# Antibody Fv designs against a nucleotidyltransferase domain-containing protein

The target was a nucleotidyltransferase domain-containing protein from the FCB group.

Target sequence: MIMTTNDRILDMVDKLGDVPDDMQRDLARGVAILKEAGCQQVYVFGSIAEGHVRPDSDIDFAVRGCPAKLFFKLQGRLLVELRRSADLIDLDADPDLAAFLEREAAMIHVD

Starting Fv, numbered sequentially along each chain: VH: QVQLVESGGGLVKPGGSLRLSCAASGFTISDYLMTWIRQAPGQGLEWVSYINVFDGETYYADSVKGRFTISRDNAKNSLFLQMNSLRVEDTAVYYCARYDKDTDTYVWGQGTTVTVSS VL: DIQMTQSPSSLSASVGDRVTITCRASQSIINFLNWYQQKPGKAPKLLIYAASSLESGVPSRFSGSGSGTDFTLTISSLQPEDFATYYCQQSLSNSPITFGQGTRLEIK

A model of the two together, with the target as the first chain:
Amino acid sequence: MIMTTNDRILDMVDKLGDVPDDMQRDLARGVAILKEAGCQQVYVFGSIAEGHVRPDSDIDFAVRGCPAKLFFKLQGRLLVELRRSADLIDLDADPDLAAFLEREAAMIHVD
Amino acid sequence: QVQLVESGGGLVKPGGSLRLSCAASGFTISDYLMTWIRQAPGQGLEWVSYINVFDGETYYADSVKGRFTISRDNAKNSLFLQMNSLRVEDTAVYYCARYDKDTDTYVWGQGTTVTVSS
Amino acid sequence: DIQMTQSPSSLSASVGDRVTITCRASQSIINFLNWYQQKPGKAPKLLIYAASSLESGVPSRFSGSGSGTDFTLTISSLQPEDFATYYCQQSLSNSPITFGQGTRLEIK
């Protein structure tokens, strides 16, 4: 069975436990925004990937295969459409960071 | 007292143009994601376009891309839809709507009717 | 795009009946689902948001249930003012927002 984007998010939320309601909503909406723009792979990193979710934690998104011309536009969409603060990094623009996050298993594939 | 009032609808021949307006009151239009939704006679609801608050980026349904332009005038607290190269299938009631991210819902205007007919 | 499929397309019922309308999303939308009522010549009116939350001023005979891909709107005892067309709408994506094709509820 192929896991959908929201199946992956729900599985991650189950494993983390006490995830704030607005964070679960923002994870789903953030991934939808990034996939709709044509980003091929979407990940979370930071406190969520490390399992250290606080009530006020930001969401740290990372993407691959995202049209580079849309990156600033996508940051703006996340700002407007999410309730929670979110950061966005382009793994294609920073291959050293991408290699580090993959090597350290420090990001979770959510799409 | 949030209110959206659409205007500018009418009868137009295929190939013609119309400009729809949506006057907002009770809130500042530049603070919200704003959208146009339409409904053809006897048909369902179809998204047309939206405009992003942050940098004013615009998005369009494939059926209207290249023909319609969404815009806003913050000084007039108004949203617009410029419709060019109109087709018979563009005949619909056009609704202006404001997105509320606290509930993931929309506040709707009462609509304005566009009829494209020979 | 997230496709929304409503069932049935139309329904005849009598005052006092219990009515159910279903909506299915082409992919999981968690609880990002709204229900609207629309009467002729009027804008859609929000009934239910977040799959099961009743909008202020909406009678308690309306209820929503479901999550993931399958959702249900229920009217527990149909009233004369409930004859209308009903739409589901996914609210996970704003571009595009997508709606079910509608269910026309008619008096029997």

All structures here were modelled and all effects on binding are predictions, not measurements.

## CDR-L3 and the heavy-chain loops

The first design combined light-chain L92Y and S93K. L92 had rested against target A28, its backbone hydrogen-bonded to R29, while S93 bonded to target E36. The pair was predicted to be tolerated, with no gain, and was not kept. Y92 retained the backbone bond and leaned on A32 instead. K93 only grazed E36, so opposite charges did not produce a salt bridge.

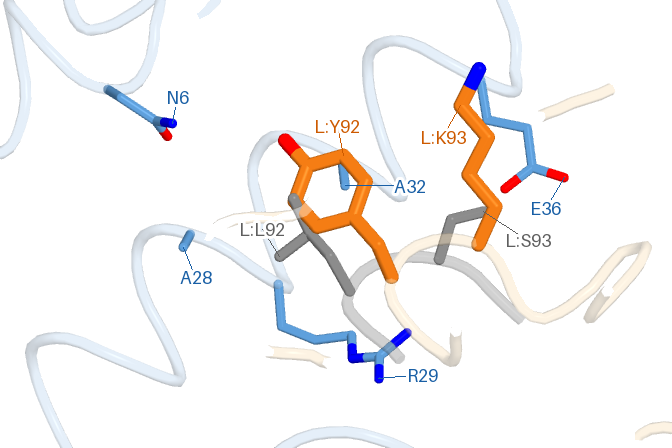
Light-chain L92Y and S93K near target A28, R29, A32 and E36, with old side chains gray, new ones orange and target residues blue. These views use one predicted model apiece and draw its polar contacts as dashes; a bond that most other predictions lack is treated as absent in the text.

Heavy-chain Y59Q and K101M came next. Y59 had lain against target K73 and R77; K101 had touched L82 and bonded to the V80 and L82 backbones. The calculation was indifferent, and the start remained the working design. Q59 hardly reached R77, while M101 lay along target E81, L82 and R83, perhaps offsetting lost hydrogen bonds with packing.

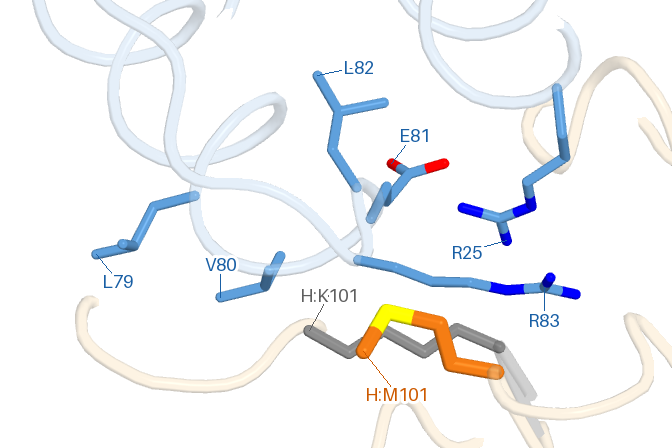
Heavy-chain K101M beside target residues L79 to R83.

Heavy-chain Y59Q was then joined by F54T and T103W in the same chain. Besides removing the Y59 contacts, this replaced a ring covering target F72, G76 and L79 and a threonine that skimmed R83. Predicted binding was about unchanged, and the set was dropped. T54 and W103 made only faint contact and Q59 none that lasted, suggesting that neither original ring was essential.

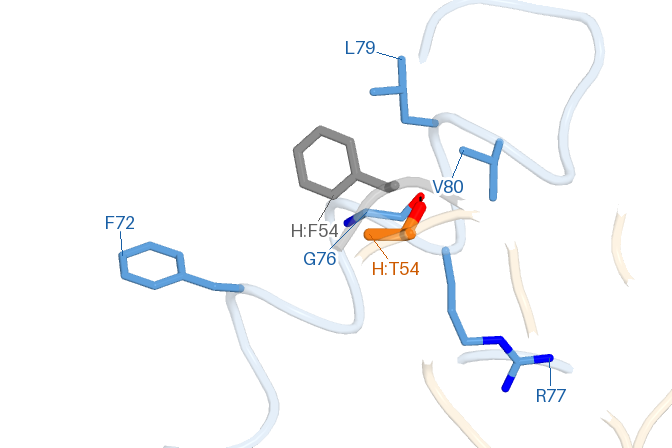
Heavy-chain F54T with target F72, G76, L79 and V80.

Heavy-chain N52S and Y99R altered an asparagine loosely touching target K73, G76, R77 and V80, and a tyrosine hydrogen-bonded to R29. The calculation disfavored this design. S52 lost steady contact. R99 formed a salt bridge with target E81 but also sat close to R29, where repulsion between like charges may have outweighed the gain.

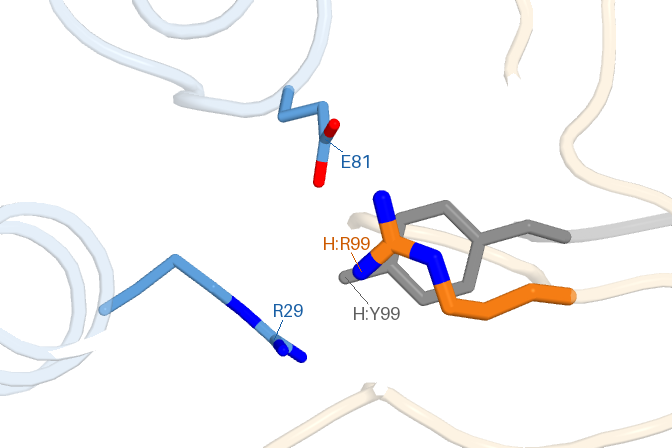
Heavy-chain Y99R with target R29 and E81.

## The light-chain contact surface

Light-chain N31D, S91V and N94L were introduced together. N31 had brushed target R25, the S91 backbone had bonded to R29, and N94 had bonded to E81. Predicted to be advantageous, this became the working design. D31 formed a salt bridge with R25, V91 preserved the backbone bond, and L94 lightly touched R29 and E81. The new charge pair plausibly helped, although no substitution could be credited individually.

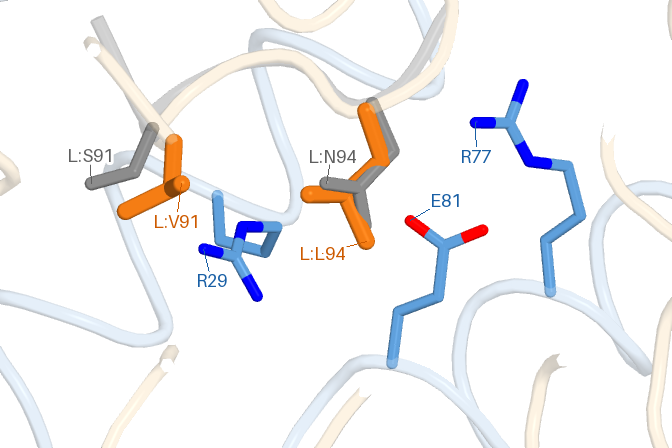
Light-chain N94L and S91V with target R29, R77 and E81.

Light-chain I30V and S95I followed, replacing an isoleucine against target N6 and a serine bonded to E36 and R77. The calculation favored the pair, and both were carried forward. V30 eased away from N6, and light-chain S28 gained a hydrogen bond to it. I95 settled against R77. Arginine has a nonpolar stem beneath its charged tip, which may have suited isoleucine.

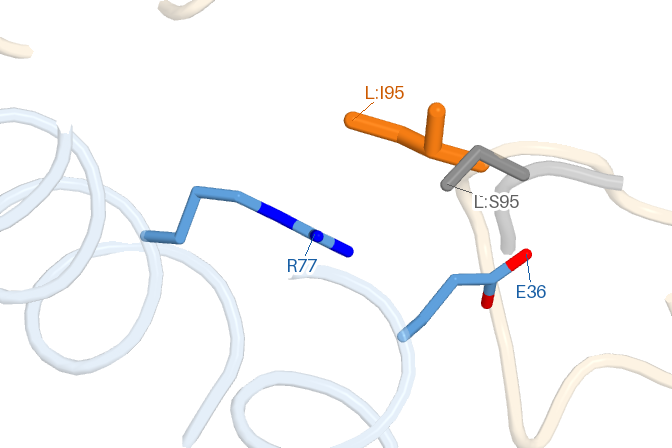
Light-chain S95I with target E36 and R77.

Heavy-chain L33N was paired with light-chain L92M. In the working design, L33 touched target V80, and L92 nestled against A28, R29 and A32. This was predicted to be highly damaging. Both replacements made only glancing contact, and the backbone bond from light-chain 92 to R29 disappeared. Loosening two nonpolar contacts at once probably accounted for the loss.

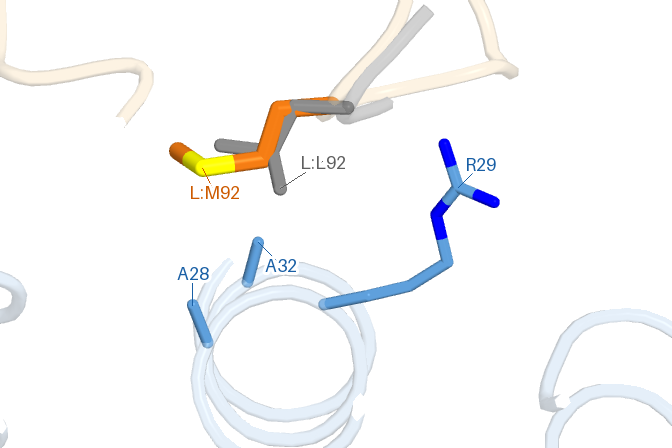
Light-chain L92M with target A28, R29 and A32.

Another design combined heavy-chain Y50M and F54Y with light-chain D31I. Y50 had bonded to target E81, F54 had covered G76, L79 and V80, and D31 had paired with R25. The calculation disfavored the combination. Y54 still touched L79 and V80, but M50 and I31 had no stable partner, so the missing polar interactions were the likelier cause.

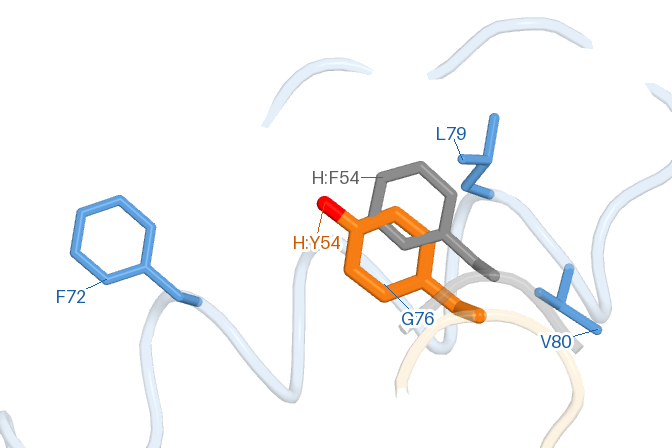
Heavy-chain F54Y with target F72, G76, L79 and V80.

Light-chain F32W and L92G changed neighbors on one target helix, where F32 touched R25 and R29 and L92 spanned A28, R29 and A32. The design was strongly disfavored by the calculation. W32 kept only R29, G92 scarcely touched it, and the salt bridge from light-chain D31 to R25 vanished. Glycine left no side chain to cover the alanines, and the larger ring may have disturbed nearby contacts.

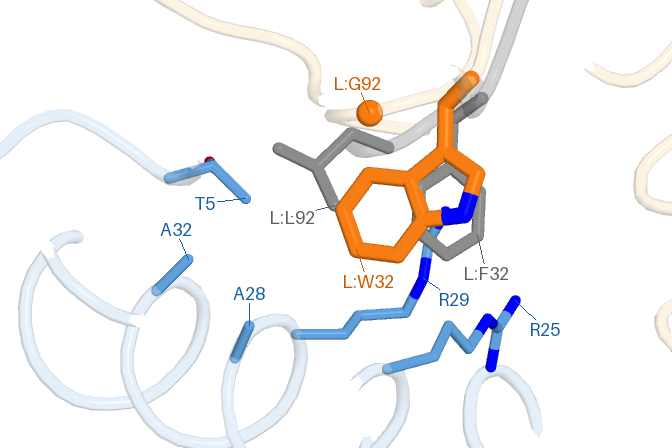
Light-chain F32W and L92G with target R25, A28, R29 and A32.

## CDR-L3 and CDR-H3 around target R29

Light-chain S93T and L94F enlarged a serine bonded to target E36 and a leucine now resting on E81. Together they were predicted to be damaging. T93 touched E36 without the hydrogen bond, and F94 reached both R29 and E81. Heavy-chain contacts with target L79, V80 and L82 were lost, hinting that the added bulk shifted the Fv.

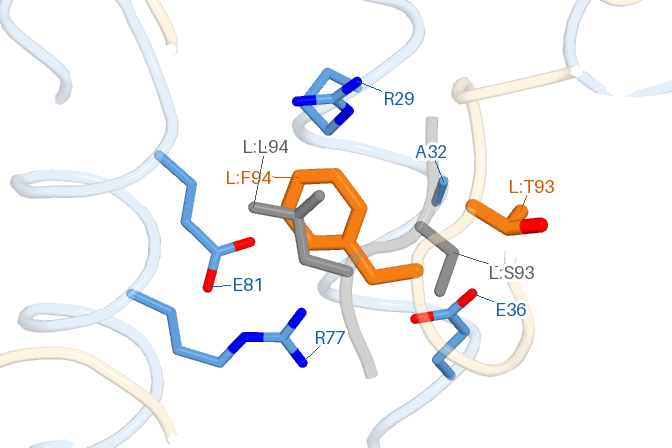
Light-chain L94F and S93T with target R29, E36 and E81.

Heavy-chain D104N accompanied light-chain L94V and P96I. D104 had formed salt bridges with target R25 and R29, L94 had contacted E81, and P96 had skimmed E36. The calculation again preferred the working design. V94 stayed on E81 and I96 touched E36, but neutral N104 managed only a hydrogen bond to R29. Removing a negative charge beside these arginines was a likely cost.

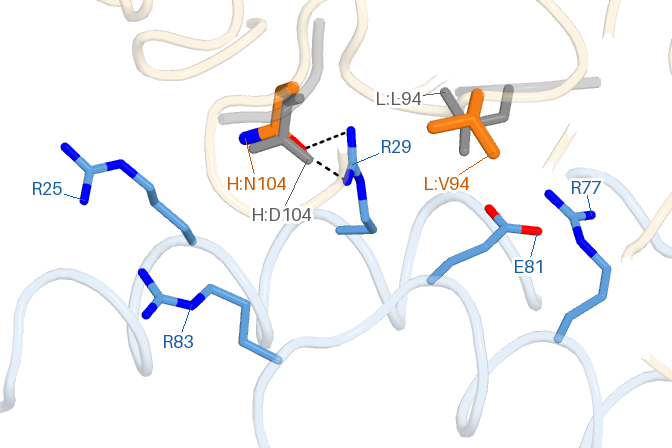
Light-chain L94V and heavy-chain D104N with target R25, R29 and E81.

Light-chain V91A was tested alone, at a position that bonded to target R29 through its backbone. It was predicted to be damaging. That bond survived, but neighboring light-chain L92 no longer packed against R29. Valine may therefore have acted indirectly, supporting the shape of the loop.

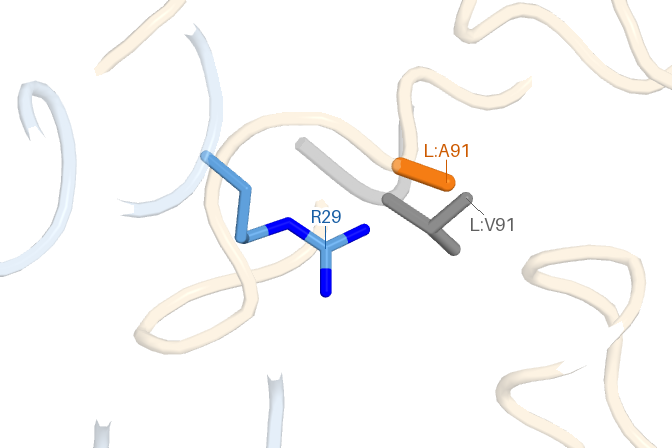
Light-chain V91A beside target R29.

Heavy-chain Y99F removed only the hydroxyl that had bonded to target R29. The calculation favored it, and it entered the working design. F99 made just light contact with R29 and E81, so new contacts did not explain the gain. Possibly the hydroxyl cost more to strip of water than its bond returned.

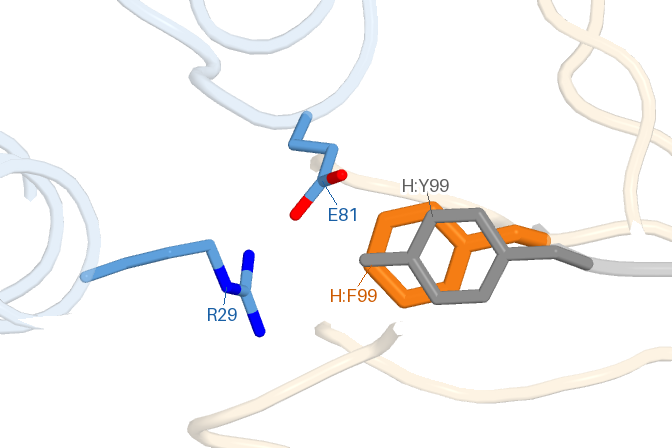
Heavy-chain Y99F with target R29 and E81.

## CDR-H2, CDR-L3 and the target helix ending at E81

Heavy-chain T28S, F54V and D100N were combined. Of the old residues, only F54 had steady target contacts, with L79 and V80. The set was predicted to be tolerated but brought no advance and was left out. V54 maintained both contacts, while S28 and N100 stayed clear of the target. A smaller nonpolar side chain apparently sufficed for this patch.

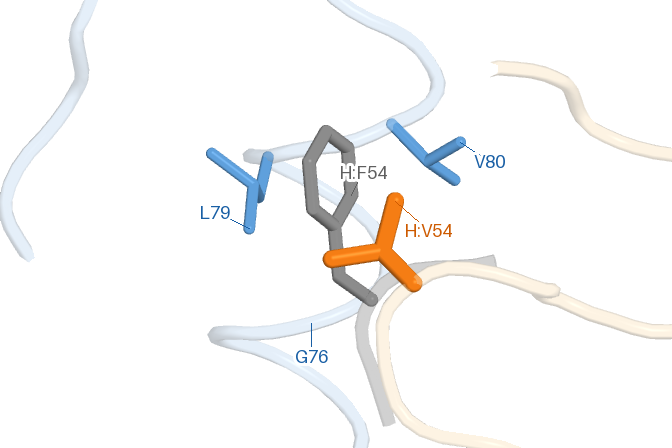
Heavy-chain F54V with target G76, L79 and V80.

Heavy-chain Y50K was made with light-chain S28T and F32I. Y50 had touched and bonded to target E81, S28 had bonded to N6, and F32 had covered R25, A28 and R29. The predicted effect was damaging. K50 gained a salt bridge with E81 but approached the positive R77. T28 kept its bond, whereas I32 reached only R25. Repulsion, reduced packing or both could have been responsible.

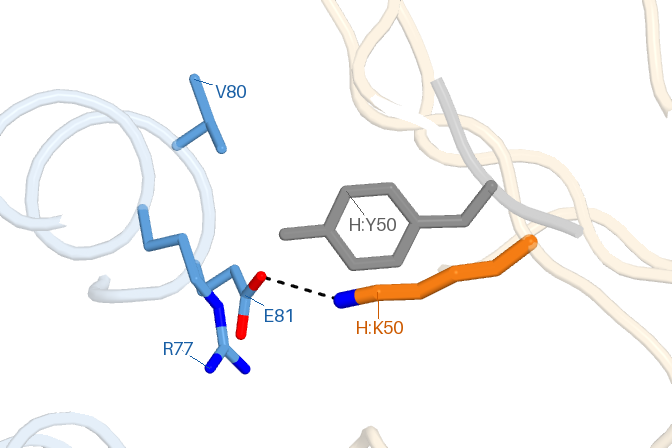
Heavy-chain Y50K with target R77, V80 and E81.

Light-chain L94F was revisited alone, replacing the leucine against target E81. The calculation strongly disfavored it. F94 left E81 for R29 and formed a backbone bond to E36, while heavy-chain Y50 lost its packing against E81 and N52 lost its hold on G76 and V80. As in the earlier F94 design, the ring seemed to unsettle the heavy chain.

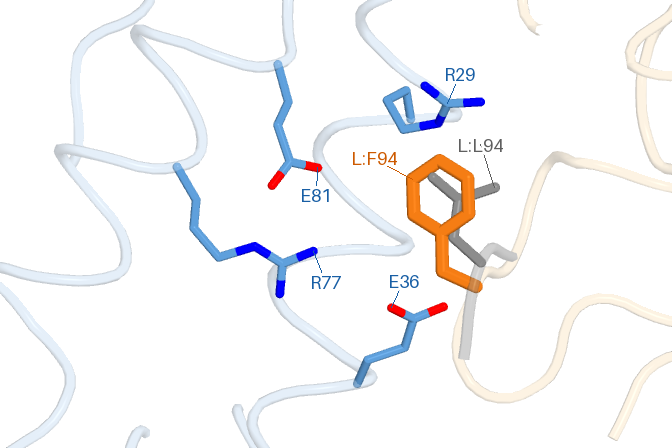
Light-chain L94F with target R29, E36, R77 and E81, the old binder overlaid on the new pose.

Heavy-chain Y50F and F54Y were combined with light-chain I95Y. Y50 had bonded to target E81, F54 had touched L79 and V80, and I95 had lain against R77. The combination was predicted to be severely damaging. F50 lacked the hydroxyl and barely met E81, while Y54 added contact with G76 and Y95 remained on R77. Heavy-chain N52 also lost its bond to the G76 backbone. The missing hydrogen bonds may have mattered, but added bulk could not be excluded.

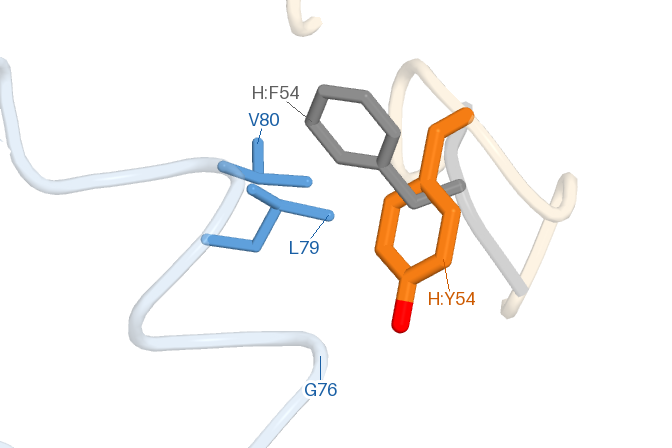
Heavy-chain F54Y with target G76, L79 and V80.

## What the target wants from a binder

The best design carried heavy-chain Y99F and light-chain I30V, N31D, S91V, N94L and S95I. It was predicted to bind far better than the start, with a confidently modelled interface.

Final Fv: VH: QVQLVESGGGLVKPGGSLRLSCAASGFTISDYLMTWIRQAPGQGLEWVSYINVFDGETYYADSVKGRFTISRDNAKNSLFLQMNSLRVEDTAVYYCARFDKDTDTYVWGQGTTVTVSS VL: DIQMTQSPSSLSASVGDRVTITCRASQSIVDFLNWYQQKPGKAPKLLIYAASSLESGVPSRFSGSGSGTDFTLTISSLQPEDFATYYCQQVLSLIPITFGQGTRLEIK

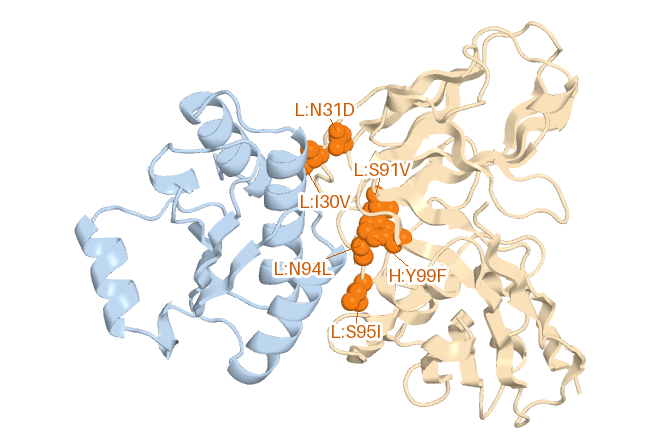
The final complex, with the target pale blue, the binder pale orange and side chains differing from the start as orange spheres.

The predictions favor acidic residues facing the target's basic ones: light-chain D31 at R25, and heavy-chain D104 at R25 and R29, D102 at R83 and E57 at K73. They also favor nonpolar packing, with light-chain F32 and L92 over the R25 to A32 helix face, V91 supporting them, L94 against E81 and I95 along R77. Heavy-chain 99 is better as phenylalanine than tyrosine, and L33 and a nonpolar residue at 54 cover target V80.

Hydrogen bonds complete the modelled interface, from heavy-chain Y50 to target E81, heavy-chain N52 and K101 to the target backbone, light-chain S93 to E36, and the light-chain 91 and 92 backbones to R29. Every design replacing Y50 was disfavored, although each carried other substitutions.

The clearest things to avoid, by these predictions, are phenylalanine at light-chain 94 and alanine at light-chain 91. Combined substitutions also argue against loosening the packing at light-chain 32 and 92, neutralizing the aspartates near target R25, and reaching for target E81 with a positive charge that lands beside R29 or R77.